# A nanobody against an agglutinin C-terminal domain-containing protein

A phenylalanine on a strand, with helical residues nearby, is the landmark of this site on a metagenomic agglutinin C-terminal domain-containing protein. All structures and binding outcomes here come from computation, not measurement.

Target: MGLIELSAMLQPLGLERAYLWDYNYWFISLIDWGKVLKDVCFGMPKYTVDKFDCENFAMLVSARVSERYHINTCGIAIGQSPMGEHGYNLLVTETNLIYFEPQTGEFISVDDGSYKAHTVLFG

Starting nanobody: QVQLVESGGGLVQAGGSLRLSCAVSGRTASNYNIGWFRQAPGKEREFVAGISSNGGSTYVADSAKGRFTISRDNAKNSVYLQMDSLKPEDTALYYCAALRLIANSPELWSVLPDYWGQGTQVTVSS

Predicted complex (target, then binder):
Amino acid sequence: MGLIELSAMLQPLGLERAYLWDYNYWFISLIDWGKVLKDVCFGMPKYTVDKFDCENFAMLVSARVSERYHINTCGIAIGQSPMGEHGYNLLVTETNLIYFEPQTGEFISVDDGSYKAHTVLFG
Amino acid sequence: QVQLVESGGGLVQAGGSLRLSCAVSGRTASNYNIGWFRQAPGKEREFVAGISSNGGSTYVADSAKGRFTISRDNAKNSVYLQMDSLKPEDTALYYCAALRLIANSPELWSVLPDYWGQGTQVTVSS
């Protein structure tokens, strides 16, 4: 999908900031996100306060998806979570958006209310 | 690298209760979410309930909501499925599974589990 289509898909989230650095965005199905993220999250380090924390997880997941699959729609998200202000991922499918908590491997509906991003970065 | 052993299955009358246990072992066992699945004869395996690795989130299928409760005791490396108000439709082979990724989306349950236990039979008589 193009930048304009992704921007329209993001609009209902009410983001304060969105950094969309590409013109074209390559999305995959939810099933394929399951397969890709199983691979990417294999062998991830444990959460460690001050050494490998929430933003490190989100950045590493996004980078591995880009490196291994050449997919630019595993975004980095920052915002509200059950753990307070937190870094996680935002995934794009053909029809919807899904949060992904890389520390626990949880897929979370954007409508759930427990996670609410204010800032996203794609590219 | 992760081993799972289910226990606690058996025969129970409709309206009764049963508690299943999943003993989880292995070097990285604490990093895994745990899900309970079931398979009745002639049916596909279906999700029943799941719990995140830190115990902070639980997932329960619509067919089990209000009747089944999942819990986790990390000191014992065990996950429990408390099944109350059992119905004949609950008769199945129950499996626990270890999942690095977990979701409340049925379409993902075919791809997410990494390791499976051998199963424990639950039979609910009318």
């Amino acid at each position: 999908m193009g930048l304009i289509e992704l921007s329209a898909m993001l609009q209902p989230l009410g983001l304060e900031r969105a950094y969309l650095w590409d013109y074209n965005y390559w999305f995959i199905s939810l099933i394929d996100w399951g397969k890709v993220l199983k691979d990417v999250c294999f062998g991830m380090p444990k959460y460690t306060v001050d050494k490998f924390d929430c933003e490190n997880f989100a950045m590493l997941v996004s980078a591995r998806v880009s490196e291994r699959y050449h997919i630019n729609t595993c975004g980095i998200a920052i915002g509200q979570s059950p753990m307070g202000e937190h870094g996680y991922n935002l995934l794009v499918t053909e029809t919807n958006l899904i949060y992904f908590e890389p520390q626990t491997g949880e897929f979370i509906s954007v409508d759930d209310g427990s996670y609410k991003a204010h800032t996203v970065l794609f590219g | 690298q992760v081993q799972l052993v289910e226990s606690g299955g058996g025969l129970v009358q409709a309206g009764g209760s049963l508690r299943l246990s999943c003993a989880v072992s292995g070097r990285t066992a604490s990093n895994y979410n745990i899900g309970w699945f079931r398979q009745a004869p002639g049916k596909e395996r279906e999700f029943v309930a799941g719990i995140s690795s830190n115990g902070g989130s639980t997932y329960v299928a619509d067919s089990a909501k209000g009747r089944f409760t999942i819990s986790r005791d990390n000191a014992k490396n065990s996950v429990y499925l408390q099944m109350d108000s059992l119905k004949p439709e609950d008769t199945a082979l129950y499996y626990c599974a270890a999942l690095r990724l977990i979701a409340n989306s049925p379409e993902l349950w075919s791809v997410l589990p990494d390791y499976w236990g051998q199963g424990t039979q639950v039979t609910v008589s009318s």

Numbering is sequential along each chain rather than by an antibody scheme. The binder's CDR3 lies across the target's Phe107 and helical Leu30, Gly34 and Lys38, while CDR1 and CDR2 reach target Thr104 and Glu106. Every change is to the binder, made on the best design so far, called the working design.

## 1. Positions 30 and 112

With serine 30 to phenylalanine and leucine 112 to valine, the binder is predicted to bind as before. In CDR1, Phe30 rests against target Lys46, which serine only grazed. In CDR3, the shorter Val112 gives up target Gly34 and Phe107. Gain and loss may cancel, and neither change is kept.

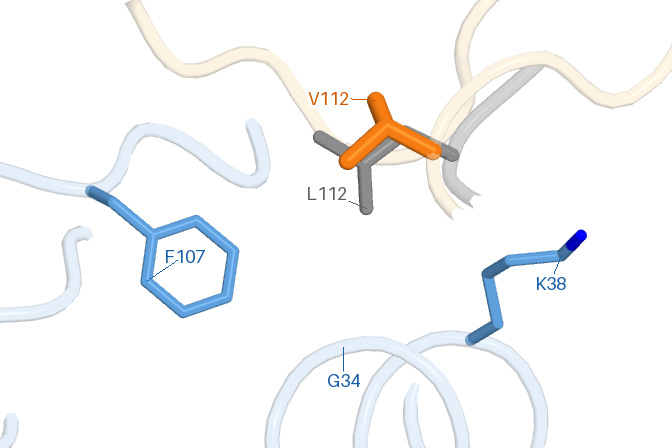
Leucine 112 to valine near target Gly34, Lys38 and Phe107, with the old side chain gray, the new orange and the target blue. In every panel, a dashed line is a polar contact in that particular model; the text counts only contacts that most of the models share.

## 2. Positions 28 and 103

The variant with threonine 28 to glycine and alanine 103 to serine shows indistinguishable computed binding. Neither residue at CDR1 position 28 holds a lasting contact, and the similarly small Ser103 meets target Phe107 as alanine does. The working design stands.

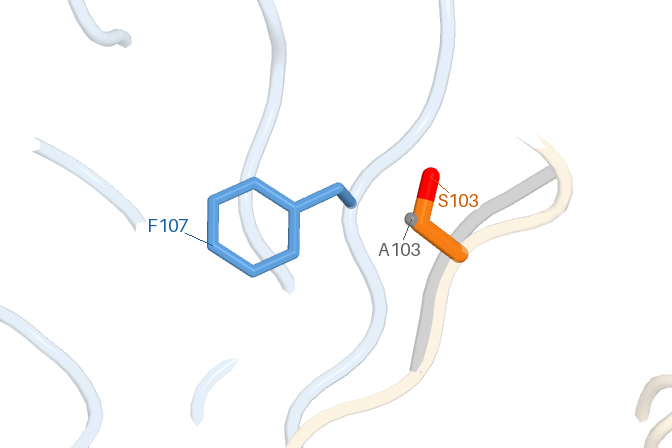
Alanine 103 to serine beside target Phe107.

## 3. Positions 103 and 111

If alanine 103 to valine and valine 111 to tyrosine are tested, they should come out level with the working design. Val103 still touches target Phe107. Tyr111 shifts its packing from target Gly34 and Lys35 to Lys35 and Lys38, keeping the backbone hydrogen bond to Lys38. Both positions seem to have room, but neither change is adopted.

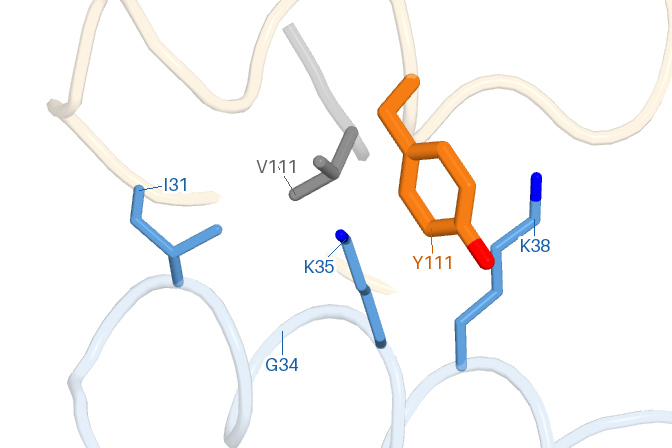
Valine 111 to tyrosine near target Gly34, Lys35 and Lys38.

## 4. Positions 101 and 111

Carrying leucine 101 to isoleucine and valine 111 to threonine, the binder forms a stronger predicted interaction. Ile101 stays in the largely nonpolar pocket of target Leu37, Lys38, Cys41, Phe100 and Phe107, but loses Gly105. Thr111 sheds valine's packing and keeps the backbone bond.

Those losses do not explain the gain, which may come from the loop resettling: binder Arg100 reaches target Cys41, binder Leu108 trades target Phe107 for Ile31, and binder Leu112's backbone bonds to target Lys38. Both changes carry forward.

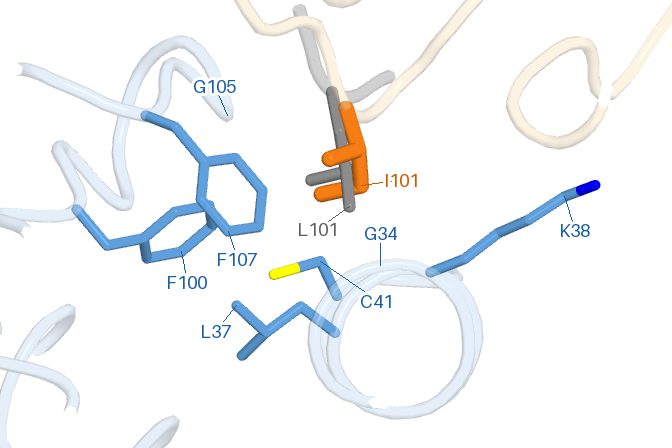
Leucine 101 to isoleucine among target Leu37, Lys38, Cys41, Phe100 and Phe107.

## 5. Positions 101 and 102

With isoleucine 101 to phenylalanine and isoleucine 102 to threonine, the modelled grip is far worse, and no reliable pose emerges. A ring may overfill the pocket. Ile102 pairs its backbone with target Gly105 and Phe107 and leans on Glu106, a contact that polar threonine may make poorly. Both are dropped.

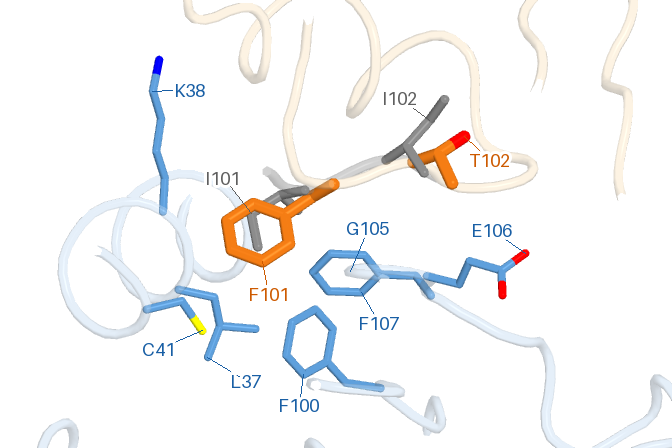
Isoleucine 101 to phenylalanine and isoleucine 102 to threonine near target Phe100, Glu106 and Phe107.

## 6. Positions 53 and 57

The binder bearing serine 53 to proline and serine 57 to aspartate is expected to engage far less tightly, and its placement is uncertain. In CDR2, Ser53 brushes target Thr104 and Ser57 hydrogen-bonds to target Glu106. Aspartate could repel that glutamate, or proline could distort the loop. The serines stay.

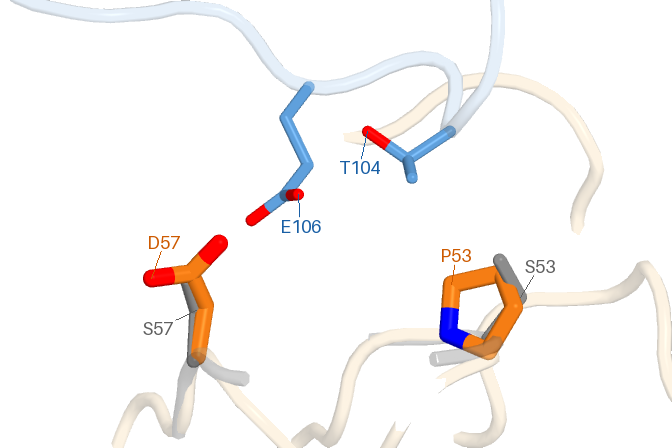
Serine 53 to proline and serine 57 to aspartate, laid onto the earlier pose, near target Thr104 and Glu106.

## 7. Positions 102 and 114

Given isoleucine 102 to tyrosine and aspartate 114 to glutamate, the binder is predicted to bind far less readily, with no dependable pose. Tyrosine may crowd the backbone pairing with the target strand. Glutamate keeps the charge of Asp114, but its length may misplace the salt bridge to target Lys38. Neither is kept.

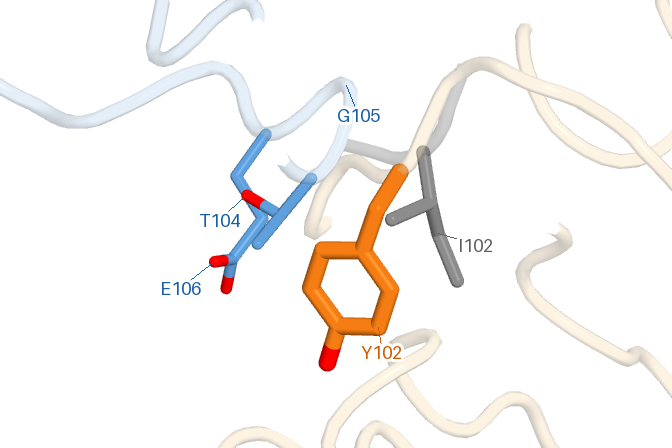
Isoleucine 102 to tyrosine near target Thr104, Gly105 and Glu106.

## 8. Positions 52 and 57

Set against the working design, serine 52 to arginine with serine 57 to aspartate gives far inferior computed binding and no trustworthy placement. Ser52 just skims target Glu106, and arginine, despite its complementary charge, may not fit. Asp57 recurs from variant 6, supporting repulsion without proving it. The pair is discarded.

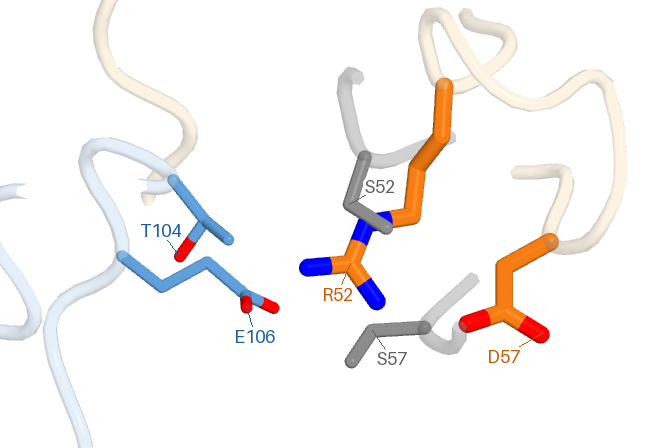
Serine 52 to arginine and serine 57 to aspartate near target Thr104 and Glu106.

## 9. Positions 101 and 105

If isoleucine 101 to leucine and serine 105 to phenylalanine are tested, they should come out ahead. Leu101 regains target Gly105 and adds Gly34, though it leaves Cys41. Where serine only grazed target Leu30, the binder's Phe105 spreads over target Leu30, Ile98, Phe107, Ile108 and Ser109. Burying this mostly nonpolar patch is a plausible cause, although the changes are not separated. Both enter the working design.

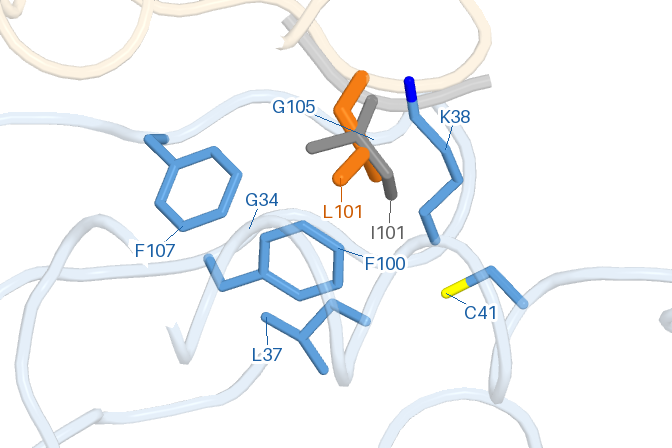
Isoleucine 101 to leucine among target Gly34, Leu37, Phe100, Gly105 and Phe107.

## 10. Positions 102 and 103

Carrying isoleucine 102 to valine and alanine 103 to serine, the binder forms a much weaker predicted interaction. Val102 keeps the strand pairing and the target Glu106 contact, and Ser103 still meets target Phe107, so these contacts do not explain the drop. Ser103 is tolerated in variant 2, which casts suspicion on valine, albeit in a different background. Neither is retained.

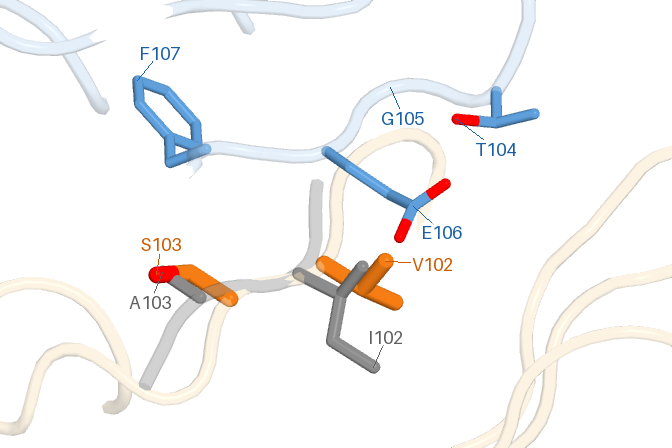
Isoleucine 102 to valine and alanine 103 to serine beside target Gly105, Glu106 and Phe107.

## 11. Positions 101 and 111

With leucine 101 to aspartate and threonine 111 to leucine, the computed grip is far worse and the pose unresolved. Burying a charge in leucine's pocket is the likelier problem, since position 111, which bonds to target Lys38 through its backbone, accommodates even tyrosine in variant 3. The working design is unchanged.

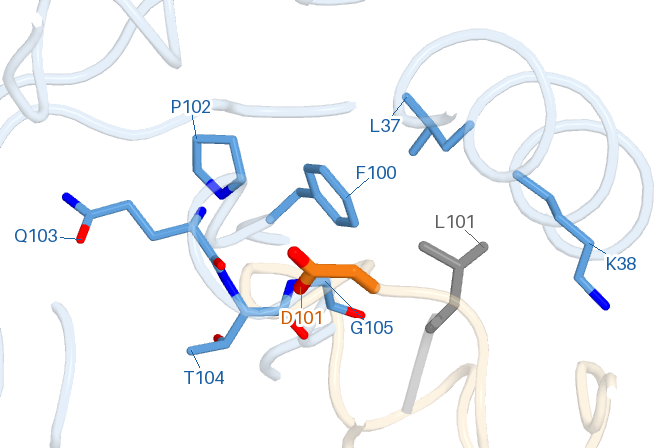
Leucine 101 to aspartate, laid onto the earlier pose, near target Leu37, Lys38 and Phe100.

## 12. Positions 57 and 101

The binder bearing serine 57 to phenylalanine and leucine 101 to valine is predicted to engage far less tightly, without a credible pose. Phenylalanine cannot replace serine's hydrogen bond to target Glu106 and may crowd it, while valine may underfill the pocket. Both are set aside.

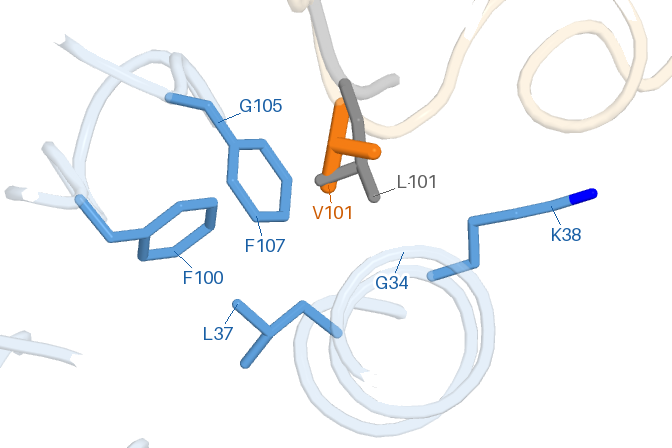
Leucine 101 to valine among target Leu37, Lys38, Phe100 and Phe107.

## 13. Positions 111 and 112

After threonine 111 to serine and leucine 112 to isoleucine, the binder is expected to bind far less readily. Ser111 preserves its backbone bond to target Lys38, but Ile112 loses leucine's and hardly reaches that residue. This only partly explains so large a drop, since the starting design also lacks the bond. Neither change stays.

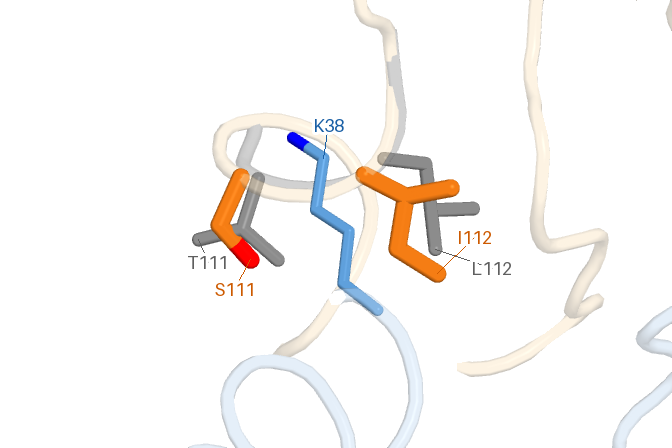
Threonine 111 to serine and leucine 112 to isoleucine beside target Lys38.

## 14. Positions 102 and 105

The variant with isoleucine 102 to valine and phenylalanine 105 to serine shows far inferior modelled binding and cannot be placed reliably. Serine removes the ring covering target Leu30, Ile98 and Phe107. Earlier designs dock with Ser105, however, so Val102 at the strand pairing is again suspect. Both are rejected.

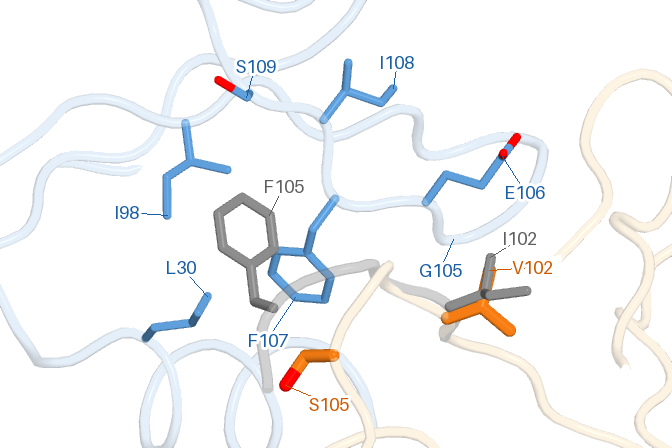
Isoleucine 102 to valine and phenylalanine 105 to serine near target Leu30, Ile98, Glu106 and Phe107.

## 15. Positions 59 and 114

If tyrosine 59 to methionine and aspartate 114 to arginine are tested, they should fall far behind, and the model finds no convincing pose. Methionine lacks the hydroxyl with which CDR2's Tyr59 can bond to target Glu106. Arginine puts a like charge in place of the salt bridge to target Lys38. Either could be responsible, and neither is kept.

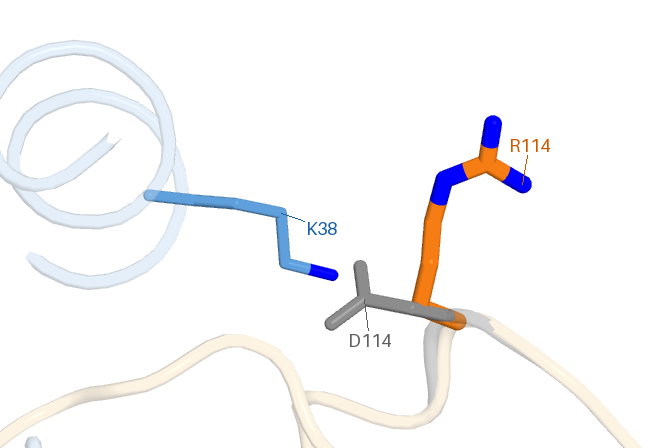
Aspartate 114 to arginine, laid onto the earlier pose, beside target Lys38.

## 16. Positions 33 and 111

Carrying asparagine 33 to tyrosine and threonine 111 to valine, the binder forms a stronger predicted interaction. In CDR1, Tyr33 preserves asparagine's hydrogen bond to the backbone of target Thr104 and adds packing there. Val111 regains target Lys35, and binder Leu112 settles against target Gly34, Lys38 and Phe107. The added packing may outweigh binder Ser57's lost bond to target Glu106. Both changes are kept.

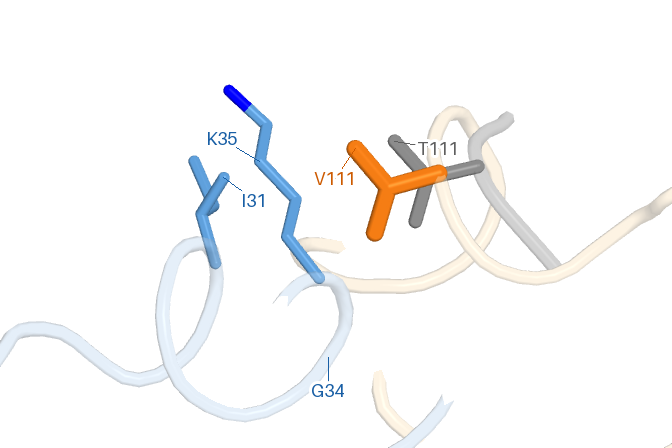
Threonine 111 to valine near target Ile31, Gly34 and Lys35.

## What the target wants

Variant 16 is the best design overall, with far better predicted binding than the start and a moderately confident modelled interface. Positions 101 and 111 have reverted, so the only net changes are asparagine 33 to tyrosine and serine 105 to phenylalanine.

Final nanobody: QVQLVESGGGLVQAGGSLRLSCAVSGRTASNYYIGWFRQAPGKEREFVAGISSNGGSTYVADSAKGRFTISRDNAKNSVYLQMDSLKPEDTALYYCAALRLIANFPELWSVLPDYWGQGTQVTVSS

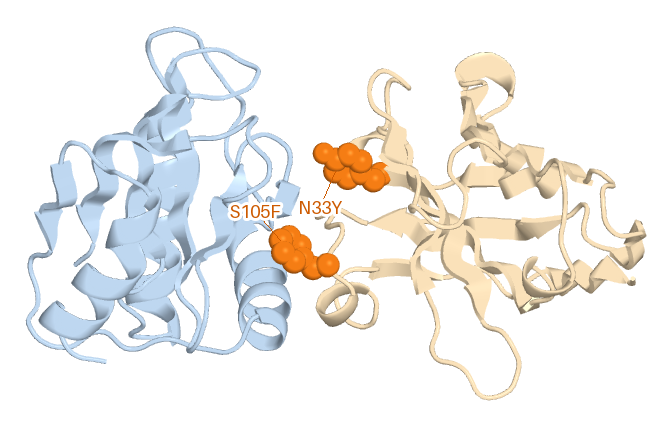
The final complex, with the target pale blue, the binder pale orange and side chains differing from the start as orange spheres.

The predictions favor a largely nonpolar CDR3 around target Phe107. Binder position 101 suits leucine or isoleucine in the pocket, 102 isoleucine at the strand pairing, and 105 phenylalanine over the patch at target Leu30 and Ile98. Around target Lys38, they favor the binder's Leu112, Asp114 and backbone bonds from positions 111 to 113. Tyrosines at binder positions 33 and 59 combine packing with hydrogen bonds to target Thr104 and Glu106. Binder positions 103 and 111 appear more forgiving.

Because the changes come in pairs, the cautions are inferences. The predictions argue against a charged, aromatic or shorter side chain at binder position 101, replacing Ile102 or Asp114, and placing acid or bulk in CDR2 next to target Glu106.